Target: Tudor domain-containing protein from *Plakobranchus ocellatus*: MDSLHSLKLSEKAPELGDLQPGQMLAVACEDAWYPALVETPSAGGQNVTVSFAQLGKGLGAFRWPDGKDVHPVSRRSILDADLEIEPRAGGRLWVVKNAKNIQEKFKNM
Starting binder, a nanobody numbered straight along its chain: QVQLVESGGGSVQPGGSLRLSCVVSGYTSNIYGMGWFRQVPGKGLEWVSGINGVSNKPYYADSVKGRFTISQDNAKNTVYLQMNSLKPEDTAMYYCAASRRFQFDPDSMDYWGKGTQVTVSS

This is the structural model for those sequences.
């Protein structure tokens, strides 16, 4: 289903600086937070264009969809801009190593 | 479009070192993932190492962690694999591969090199 319909917004934009293509973010939506990849350079604007991951089984597990799921997201929805990820199953699946910390941030939004 | 050319393979004794190079040419602005894979005749491809082309963060299969180092030199459009403490089980054809996505799944890599042979024998 479309996981991008409703971003969850913090009251203030975090101080994230410039965001570069290929950088991994955690993005808050109303239902859950999602790993996302920065698609275009972003130099302090209000939005960042990202491609969303699909959630896997368990906290922090994810995979990439067959087709890119590209959307602008508000910087106010970014929980983390330096996701630590590790590949599993020979690179077919991924795990966010700091998922518990991100989950705590998400709960406190 | 995108071409990948590996070099640096050869024969060494166990415990030896080799450095593989992968020169990337063509239209590379949308390449986010680069990786090394290896194959022993009659077996499937095994992912060895990969690198995020933007963040420079390296990734390794468990079998090579601590012995192999992946790096890149953007000025030369080159990705390297430094292989230290080589073992006979590292003997394989080594392939460089690139993806327009950040992934290391061999079934989903977009571009492949022709390979370079690494042989480790006493």
């Amino acid at each position: 289903m479309d996981s991008l319909h409703s971003l969850k917004l913090s009251e203030k934009a975090p101080e994230l600086g410039d965001l570069q293509p290929g950088q991994m973010l955690a993005v808050a939506c109303e239902d859950a937070w999602y790993p996302a990849l920065v698609e275009t350079p972003s130099a302090g604007g209000q939005n960042v264009t990202v491609s969303f991951a699909q959630l896997g089984k368990g906290l922090g597990a994810f995979r990439w969809p067959d087709g890119k799921d590209v959307h602008p997201v508000s910087r106010r929805s970014i929980l983390d801009a330096d996701l630590e990820i590790e590949p599993r199953a020979g690179g077919r699946l991924w795990v966010v190593k700091n998922a518990k910390n991100i989950q705590e941030k998400f709960k406190n939004m | 479009q995108v071409q990948l050319v590996e070099s640096g393979g050869g024969s060494v004794q166990p415990g030896g070192s080799l450095r593989l190079s992968c020169v990337v040419s063509g239209y590379t602005s949308n390449i986010y993932g680069m990786g090394w894979f290896r194959q022993v005749p009659g077996k499937g491809l095994e992912w060895v190492s990969g690198i995020n082309g933007v963040s420079n963060k390296p990734y390794y299969a468990d079998s090579v962690k601590g012995r192999f180092t992946i790096s890149q030199d953007n000025a030369k459009n080159t990705v390297y694999l430094q292989m230290n403490s080589l073992k006979p089980e590292d003997t394989a054809m080594y392939y460089c591969a690139a993806s327009r996505r950040f992934q290391f799944d061999p079934d989903s890599m977009d571009y492949w090199g022709k390979g370079t042979q690494v042989t480790v024998s006493s």

The structures here are computed models, and the changes in binding are a computational model's predictions; none of it was measured.

## Round 1: Y32S + Y59F

The Y32S + Y59F double mutation is predicted to compromise affinity for the target, and the starting design stayed on as the parent. Y32 is in CDR1 and Y59 in CDR2. S32 gives up an aromatic ring, while F59 keeps the ring and loses only the hydroxyl. Neither the parent nor the variant was placed reliably against the target, so there are no contacts to explain the drop, and the two changes can't be told apart.

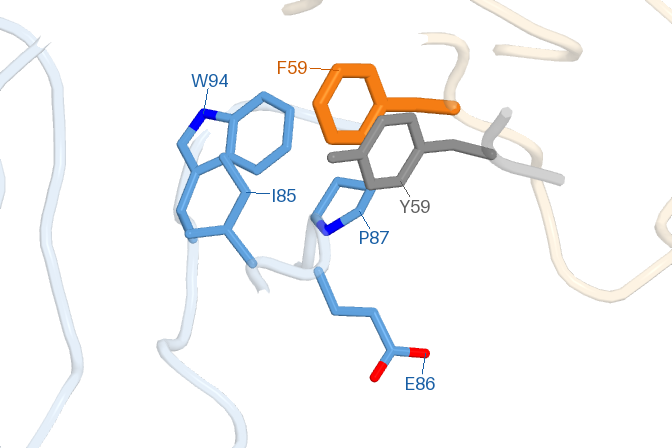
Close-up of Y59F, with the old side chain in gray, the new one in orange and the target's I85, E86, P87 and W94 in blue. Each close-up shows one of several predicted models, with close polar atoms joined by dashes; a bond that most other predictions lack is treated as absent in the text.

## Round 2: S108K

In this model, S108K appears to leave the binder far better at binding the target, and it became the new parent. Position 108 is in CDR3. With serine there, the model gave no trustworthy placement. With lysine it did: the K108 side chain hydrogen-bonds to the backbone of the target's W64 and forms a salt bridge with the target's D66. The likely reason is charge, since a positive side chain suits an acidic residue and serine has no charge to offer. This was a single mutation, so the predicted gain belongs to it alone.

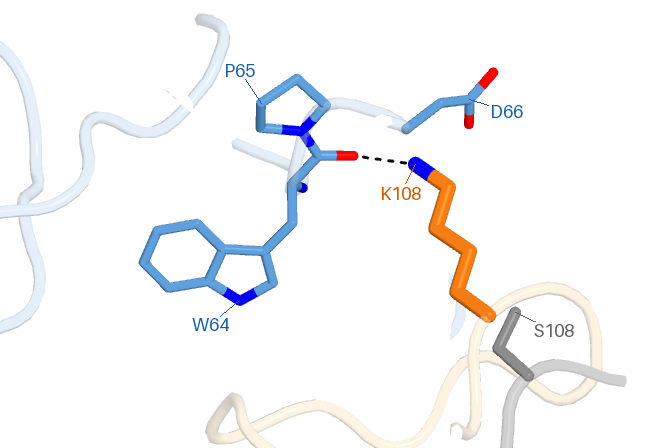
Close-up of S108K beside the target's W64, P65 and D66.

## Round 3: F102W + Q103K

The model's verdict on F102W + Q103K: probably a much worse binder. The parent was kept. Both residues are in CDR3. In the parent, F102 lay against the target's I85 and W94, and its backbone hydrogen-bonded to W64 and W94, while Q103 rested on W64. The variant had no dependable pose, so what W102 and K103 would touch is unknown. The larger ring at 102 may not fit where phenylalanine did, but the new lysine could equally be to blame.

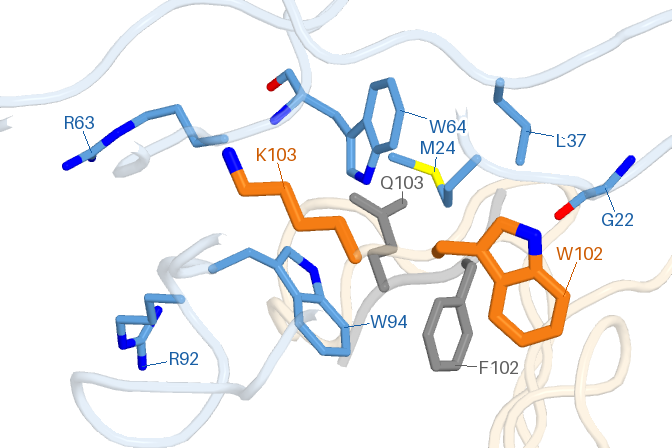
Close-up of F102W and Q103K, the variant laid onto the earlier design's pose, with the target's G22, M24, L37, R63, W64, R92 and W94.

## Round 4: F102G + K108L

The F102G + K108L variant shows much poorer predicted binding, so the parent did not change. Glycine removes the whole side chain that F102 had set against the target's I85 and W94. Leucine at 108 cannot make the salt bridge that K108 made with D66. The model no longer placed the binder with any certainty. Losing a hydrophobic anchor and a charge pair together would plausibly do this, though the round doesn't show which loss mattered more.

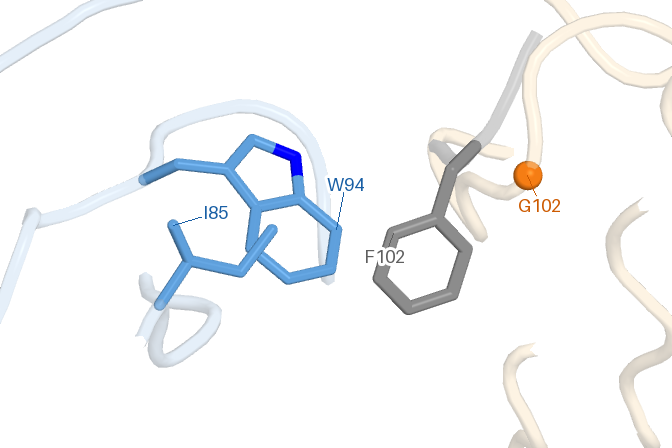
Close-up of F102G near the target's I85 and W94.

## Round 5: R101L + Q103T

For binding to the target, R101L + Q103T is predicted to be beneficial, and both mutations were carried forward. In the parent, R101 lay along the target's W64 and K68 and its side chain hydrogen-bonded to the backbone of P65, but its positive charge sat close to that of K68. L101 keeps the contact with W64 and K68 without the charge. T103 does less than Q103 had, only grazing W64, G91 and W94. Elsewhere, the binder's Y32 side chain picked up a hydrogen bond to the backbone of E39, and K108 now also lay against W64. Relief of the repulsion at K68 is a reasonable explanation, but the two mutations were not separated.

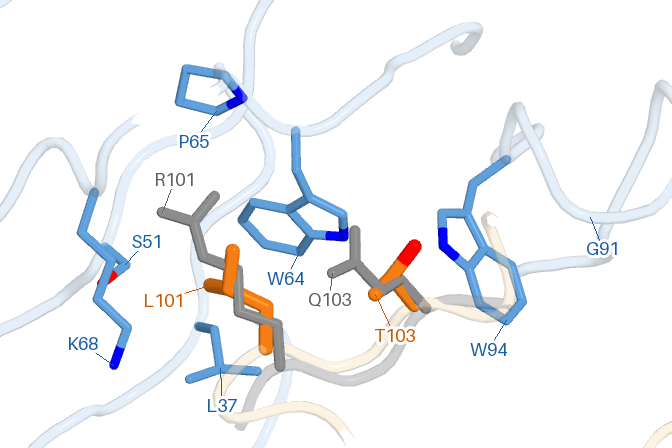
Close-up of R101L and Q103T with the target's L37, S51, W64, P65, K68, G91 and W94.

## Round 6: F102G + K108L

Tried again on the new parent, the F102G + K108L pair is predicted to severely compromise affinity for the target, and the parent stood. F102 still had its hydrophobic contacts with the target's I85 and W94 and its backbone hydrogen bonds to W64 and W94. K108 lay against W64 and paired with D66. With both side chains replaced, the pose was again unreliable. The changes at 101 and 103 evidently did not make up for losing the ring and the charge together, at least in the model.

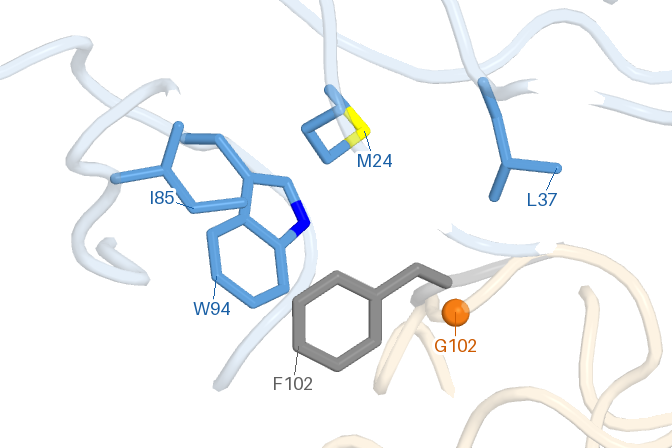
Close-up of F102G with the target's M24, L37, I85 and W94.

## Round 7: N56S + F102L + P106V

In this model, N56S + F102L + P106V appears to leave the binder better at binding the target, and all three mutations joined the parent. L102 lies against the target's M24 and W94, where F102 had used I85 and W94, and the backbone hydrogen bonds to W64 and W94 survive. Position 56, in CDR2, had no lasting contact with the target before or after. In CDR3, V106 only brushes R92, which P106 had rested against. Y32 also lost its hydrogen bond to E39. On balance the contacts don't account for the predicted gain, and none of the three mutations can claim it.

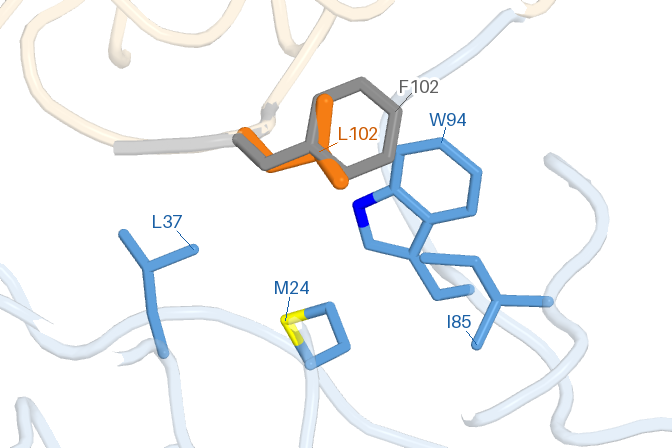
Close-up of F102L with the target's M24, L37, I85 and W94.

## Round 8: L102K + V106D

The call on L102K + V106D: probably a much worse binder, and the parent was retained. This came despite some new polar contacts. The K102 side chain hydrogen-bonds to the backbone of the target's G22 and lies along M24, L37 and I85, D106 forms a salt bridge with R92, and Y59 gains a side-chain hydrogen bond to the backbone of I85. Against that, residue 102 lost its backbone hydrogen bond to W94, and W47 lost its contact with G91. A likely cost is putting a charged lysine among hydrophobic target residues, but V106D may have contributed.

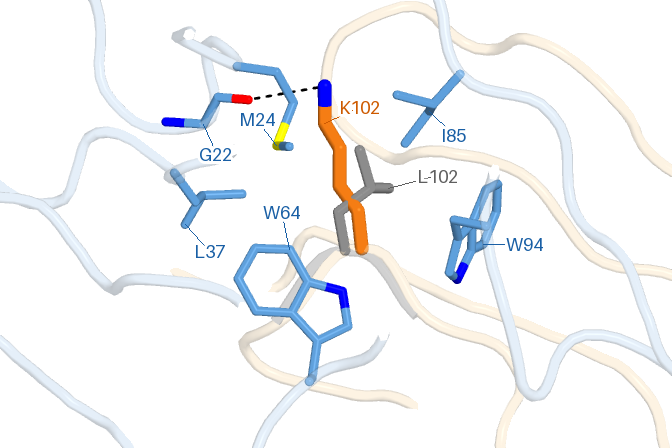
Close-up of L102K with the target's G22, M24, L37, W64, I85 and W94.

## Round 9: L101Y

The L101Y variant shows poorer predicted binding, and L101 stayed in the parent. On contacts alone this is surprising. Y101 still lies against the target's W64 and K68, as L101 did, and its side chain adds a hydrogen bond to the backbone of K68. Nothing in the modelled interface explains the drop. As a single mutation, though, it does show the model preferring leucine to tyrosine here.

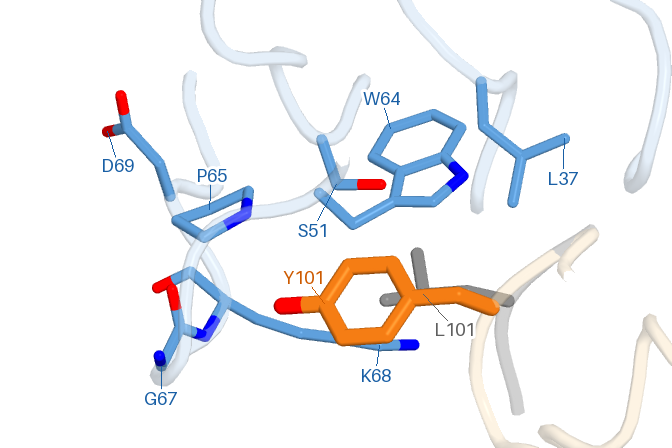
Close-up of L101Y with the target's L37, S51, W64, P65, G67, K68 and D69.

## Round 10: R100A + D105S

For binding to the target, R100A + D105S is predicted to be detrimental, so the parent carried on unchanged. Both positions are in CDR3. Residue 100 keeps its backbone hydrogen bond to the target's K68, and alanine removes the arginine charge that sat near that lysine. S105 keeps the backbone pairing with G91 and the contact with R92, but not the salt bridge D105 had made with R92. D107 lost its own salt bridge with R92 as well, while Y32 regained a hydrogen bond to the backbone of E39. The weaker charge pairing at R92 is the likeliest reason, although R100A was changed at the same time.

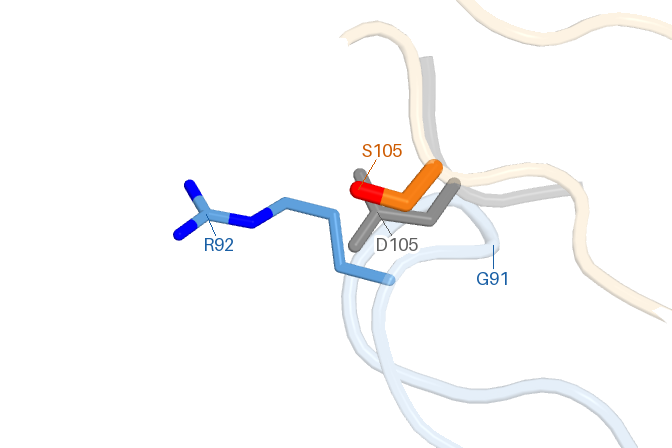
Close-up of D105S beside the target's G91 and R92.

## Round 11: Y59W + K108P

The Y59W + K108P double mutation is predicted to greatly compromise affinity for the target, and the parent was kept. W59 itself seems well placed: it covers the target's E86, P87 and W94, where Y59 had covered P87 and W94, and its side chain hydrogen-bonds to the backbone of I85. P108, by contrast, makes no lasting contact, so both the salt bridge with D66 and the contact with W64 are gone. W47 also let go of G91, and D105 and D107 both lost their salt bridges with R92. Losing the charge at 108 probably weighed heavily, but the tryptophan isn't cleared.

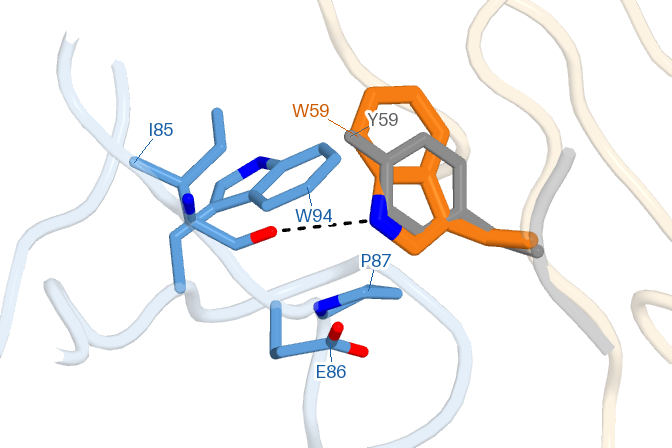
Close-up of Y59W with the target's I85, E86, P87 and W94.

## Round 12: Y59V + R100Q

In this model, Y59V + R100Q appears to leave the binder far worse at binding the target, and the parent did not change. V59 still reaches the target's P87 but no longer W94. Q100 removes the positive charge near K68, yet it only skims that residue, and the backbone hydrogen bond is lost. The smaller, non-aromatic valine may cover too little of the surface; how much Q100 added is unclear.

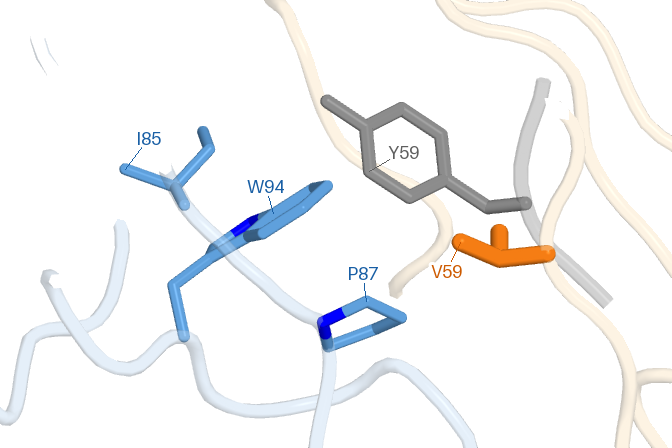
Close-up of Y59V with the target's I85, P87 and W94.

## Round 13: F104S

The assessment of F104S: probably a much worse binder, so F104 remained in the parent. F104, in CDR3, lies against the target's W94. With serine in its place, the model lost any dependable pose. A small polar side chain is a poor substitute for an aromatic one against tryptophan, which is the probable reason. No other residue changed, so the predicted loss traces to this position.

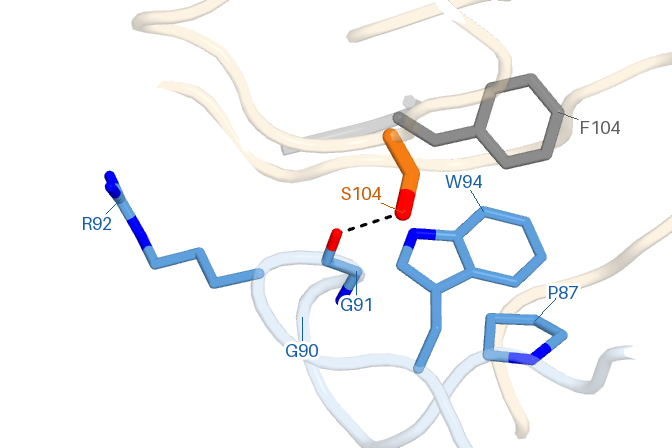
Close-up of F104S with the target's P87, G90, G91, R92 and W94.

## Round 14: Y32T + F104I

The Y32T + F104I variant shows much poorer predicted binding, and the parent held. Y32 had covered the target's P21, G22 and L37; T32 reaches only L37. I104 touches P87, G91 and W94, more of the target than F104 did. The N52 side chain gained a hydrogen bond to the backbone of G22, and V54 a contact with P21. But W47 lost G91, and so did the backbone of D105. The loss of two aromatic rings may be what the new contacts could not offset.

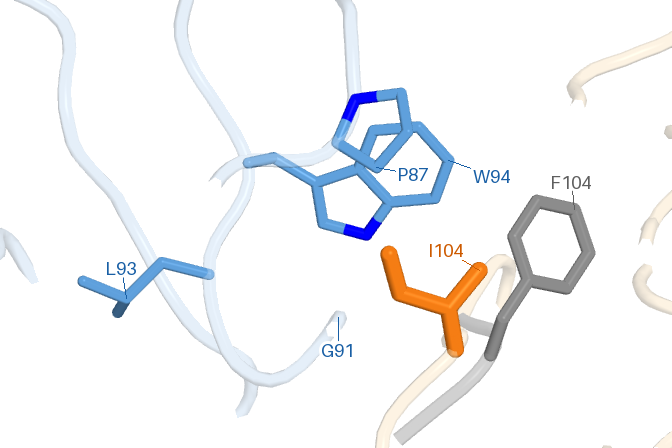
Close-up of F104I with the target's P87, G91, L93 and W94.

## Round 15: Y32H + Y59L + F104M

For binding to the target, Y32H + Y59L + F104M is predicted to be strongly detrimental, and none of it was carried forward. The parent's three aromatic side chains had covered P21, G22 and L37 (Y32), P87 and W94 (Y59), and W94 (F104). The variant has no trustworthy pose, so the new contacts are unknown. Leucine and methionine are hydrophobic but not aromatic, which may matter beside W94. With three changes at once, no single one can be blamed.

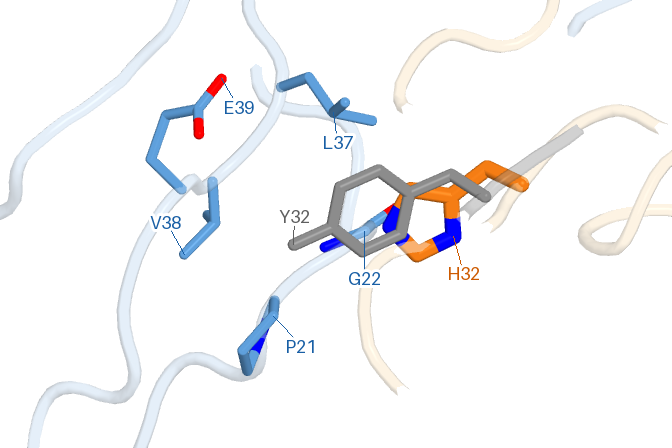
Close-up of Y32H with the target's P21, G22, L37, V38 and E39.

## Round 16: R100E + K108V

The R100E + K108V double mutation is predicted to greatly compromise affinity for the target, leaving the parent in place. E100 keeps the backbone hydrogen bond to the target's K68 and swaps a like charge for an opposite one, which on paper should help. V108 has no lasting contact, so the salt bridge with D66 and the contact with W64 both disappear. The uncharged valine is the likelier culprit, though R100E was never tested alone.

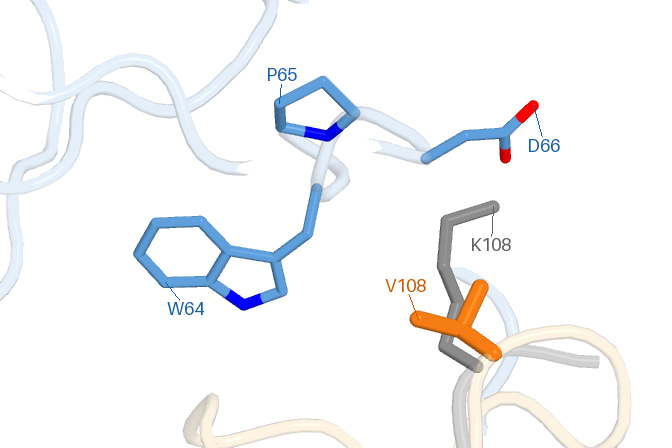
Close-up of K108V beside the target's W64, P65 and D66.

## Round 17: G53R + V54T

In this model, G53R + V54T appears to leave the binder better at binding the target, and both mutations entered the parent. Both positions are in CDR2. Neither G53 nor R53 holds a lasting contact with the target. V54 had rested on the target's G22, whereas T54 makes only light contact with P21 and G22. These contacts do not explain the predicted gain, and it can't be assigned to either mutation.

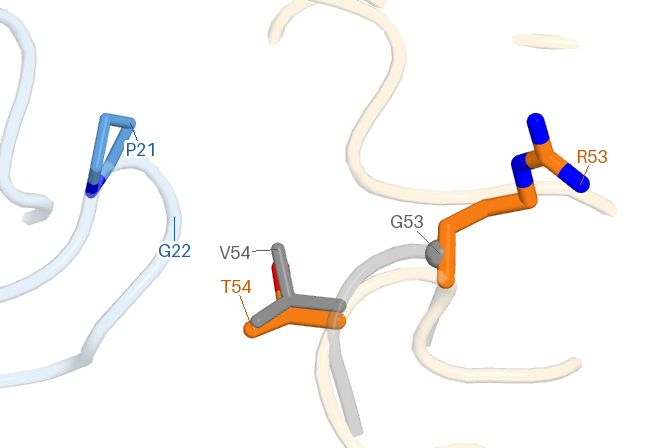
Close-up of V54T and G53R near the target's P21 and G22.

## Round 18: R53W + S55N + L102F

The verdict on R53W + S55N + L102F: probably a much worse binder, and the parent was unchanged. W53 makes no lasting contact, and N55 only grazes the target's G22. F102 lies against L37, I85 and W94, but its backbone keeps the hydrogen bond to W64 and loses the one to W94. Y32 moved from P21 and G22 to E39 and K68, and R100 lost its backbone hydrogen bond to K68. Phenylalanine had served at 102 in earlier parents, so the ring alone is not an obvious cause, and the round leaves the question open.

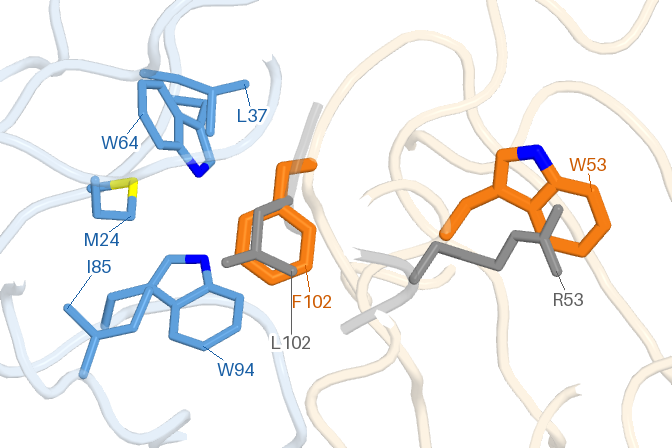
Close-up of L102F and R53W with the target's M24, L37, W64, I85 and W94.

## Round 19: F104L + D107Q

The F104L + D107Q variant shows much poorer predicted binding, and the parent stayed as it was. L104 touches the target's P87, G91 and W94, again more residues than F104 did. Q107 has no lasting contact, so its salt bridge with R92 is gone, and D105 lost its own. L102 also came away from W94. Glutamine carries no charge to pair with R92, which probably hurt, but the loss of the F104 ring can't be excluded.

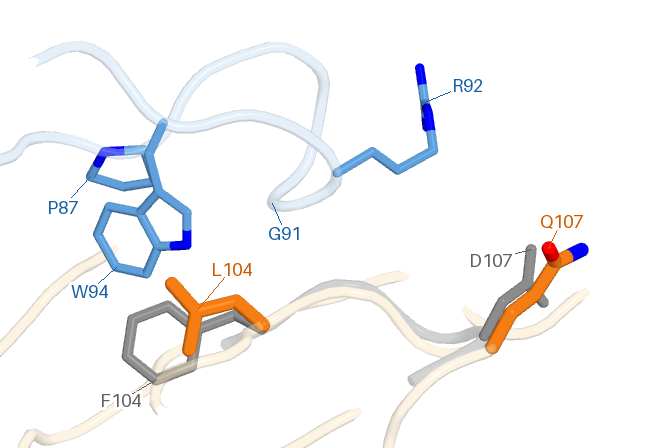
Close-up of F104L and D107Q with the target's P87, G91, R92 and W94.

## What the predictions favor

The best design overall was the parent that came out of round 17, predicted to bind far better than the starting design. It carries G53R, V54T, N56S, R101L, F102L, Q103T, P106V and S108K.

Final design: QVQLVESGGGSVQPGGSLRLSCVVSGYTSNIYGMGWFRQVPGKGLEWVSGINRTSSKPYYADSVKGRFTISQDNAKNTVYLQMNSLKPEDTAMYYCAASRLLTFDVDKMDYWGKGTQVTVSS

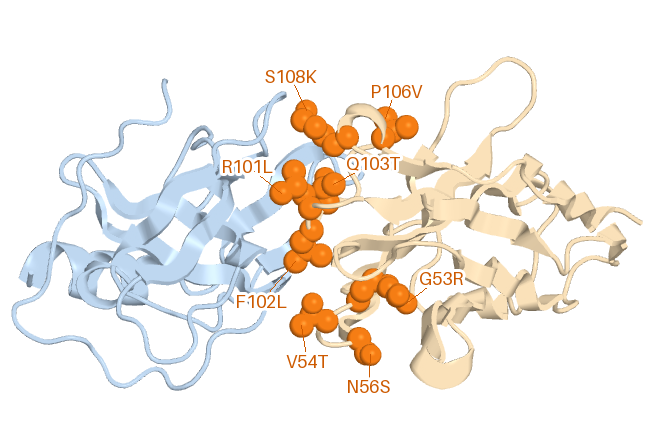
The whole final complex, with the target in pale blue, the binder in pale orange and the side chains that differ from the start shown as orange spheres.

The predictions favor a binder that sets hydrophobic and aromatic side chains on the target's W64 and W94 and places charges opposite D66 and R92.

The clearest position is 108, which wants a lysine facing D66. Adding it alone brought a large predicted gain, and leucine, proline and valine all came with large predicted losses, though always alongside another mutation. Next is 104, which wants phenylalanine against W94. Serine alone was predicted to be much worse, and isoleucine, leucine and methionine fared no better in combinations, even where they touched more of the target.

Position 102 wants an uncharged hydrophobic side chain of moderate size. Leucine is in the final design and phenylalanine served before it, while glycine, lysine and tryptophan all appeared in variants predicted to be much worse. At 101, leucine is favored over tyrosine, and it avoids the positive charge that arginine brought close to K68.

Aspartates at 105 and 107 suit R92; variants that neutralized either one were predicted to be worse. Tyrosine is the safe choice at 32 and 59, since every replacement tried came out worse, but never in isolation. W47, which covers P87, G90 and G91, was never varied.

What to avoid, then, is losing the charge at 108, trimming the aromatic residue at 104, or putting a charge at 102. Two cautions apply. Removing the arginine at 100 looks sensible beside K68, yet every variant that did so was predicted to be worse, always with a second mutation present. And extra contacts did not guarantee a better prediction, while the gains in rounds 7 and 17 came without contacts that explain them.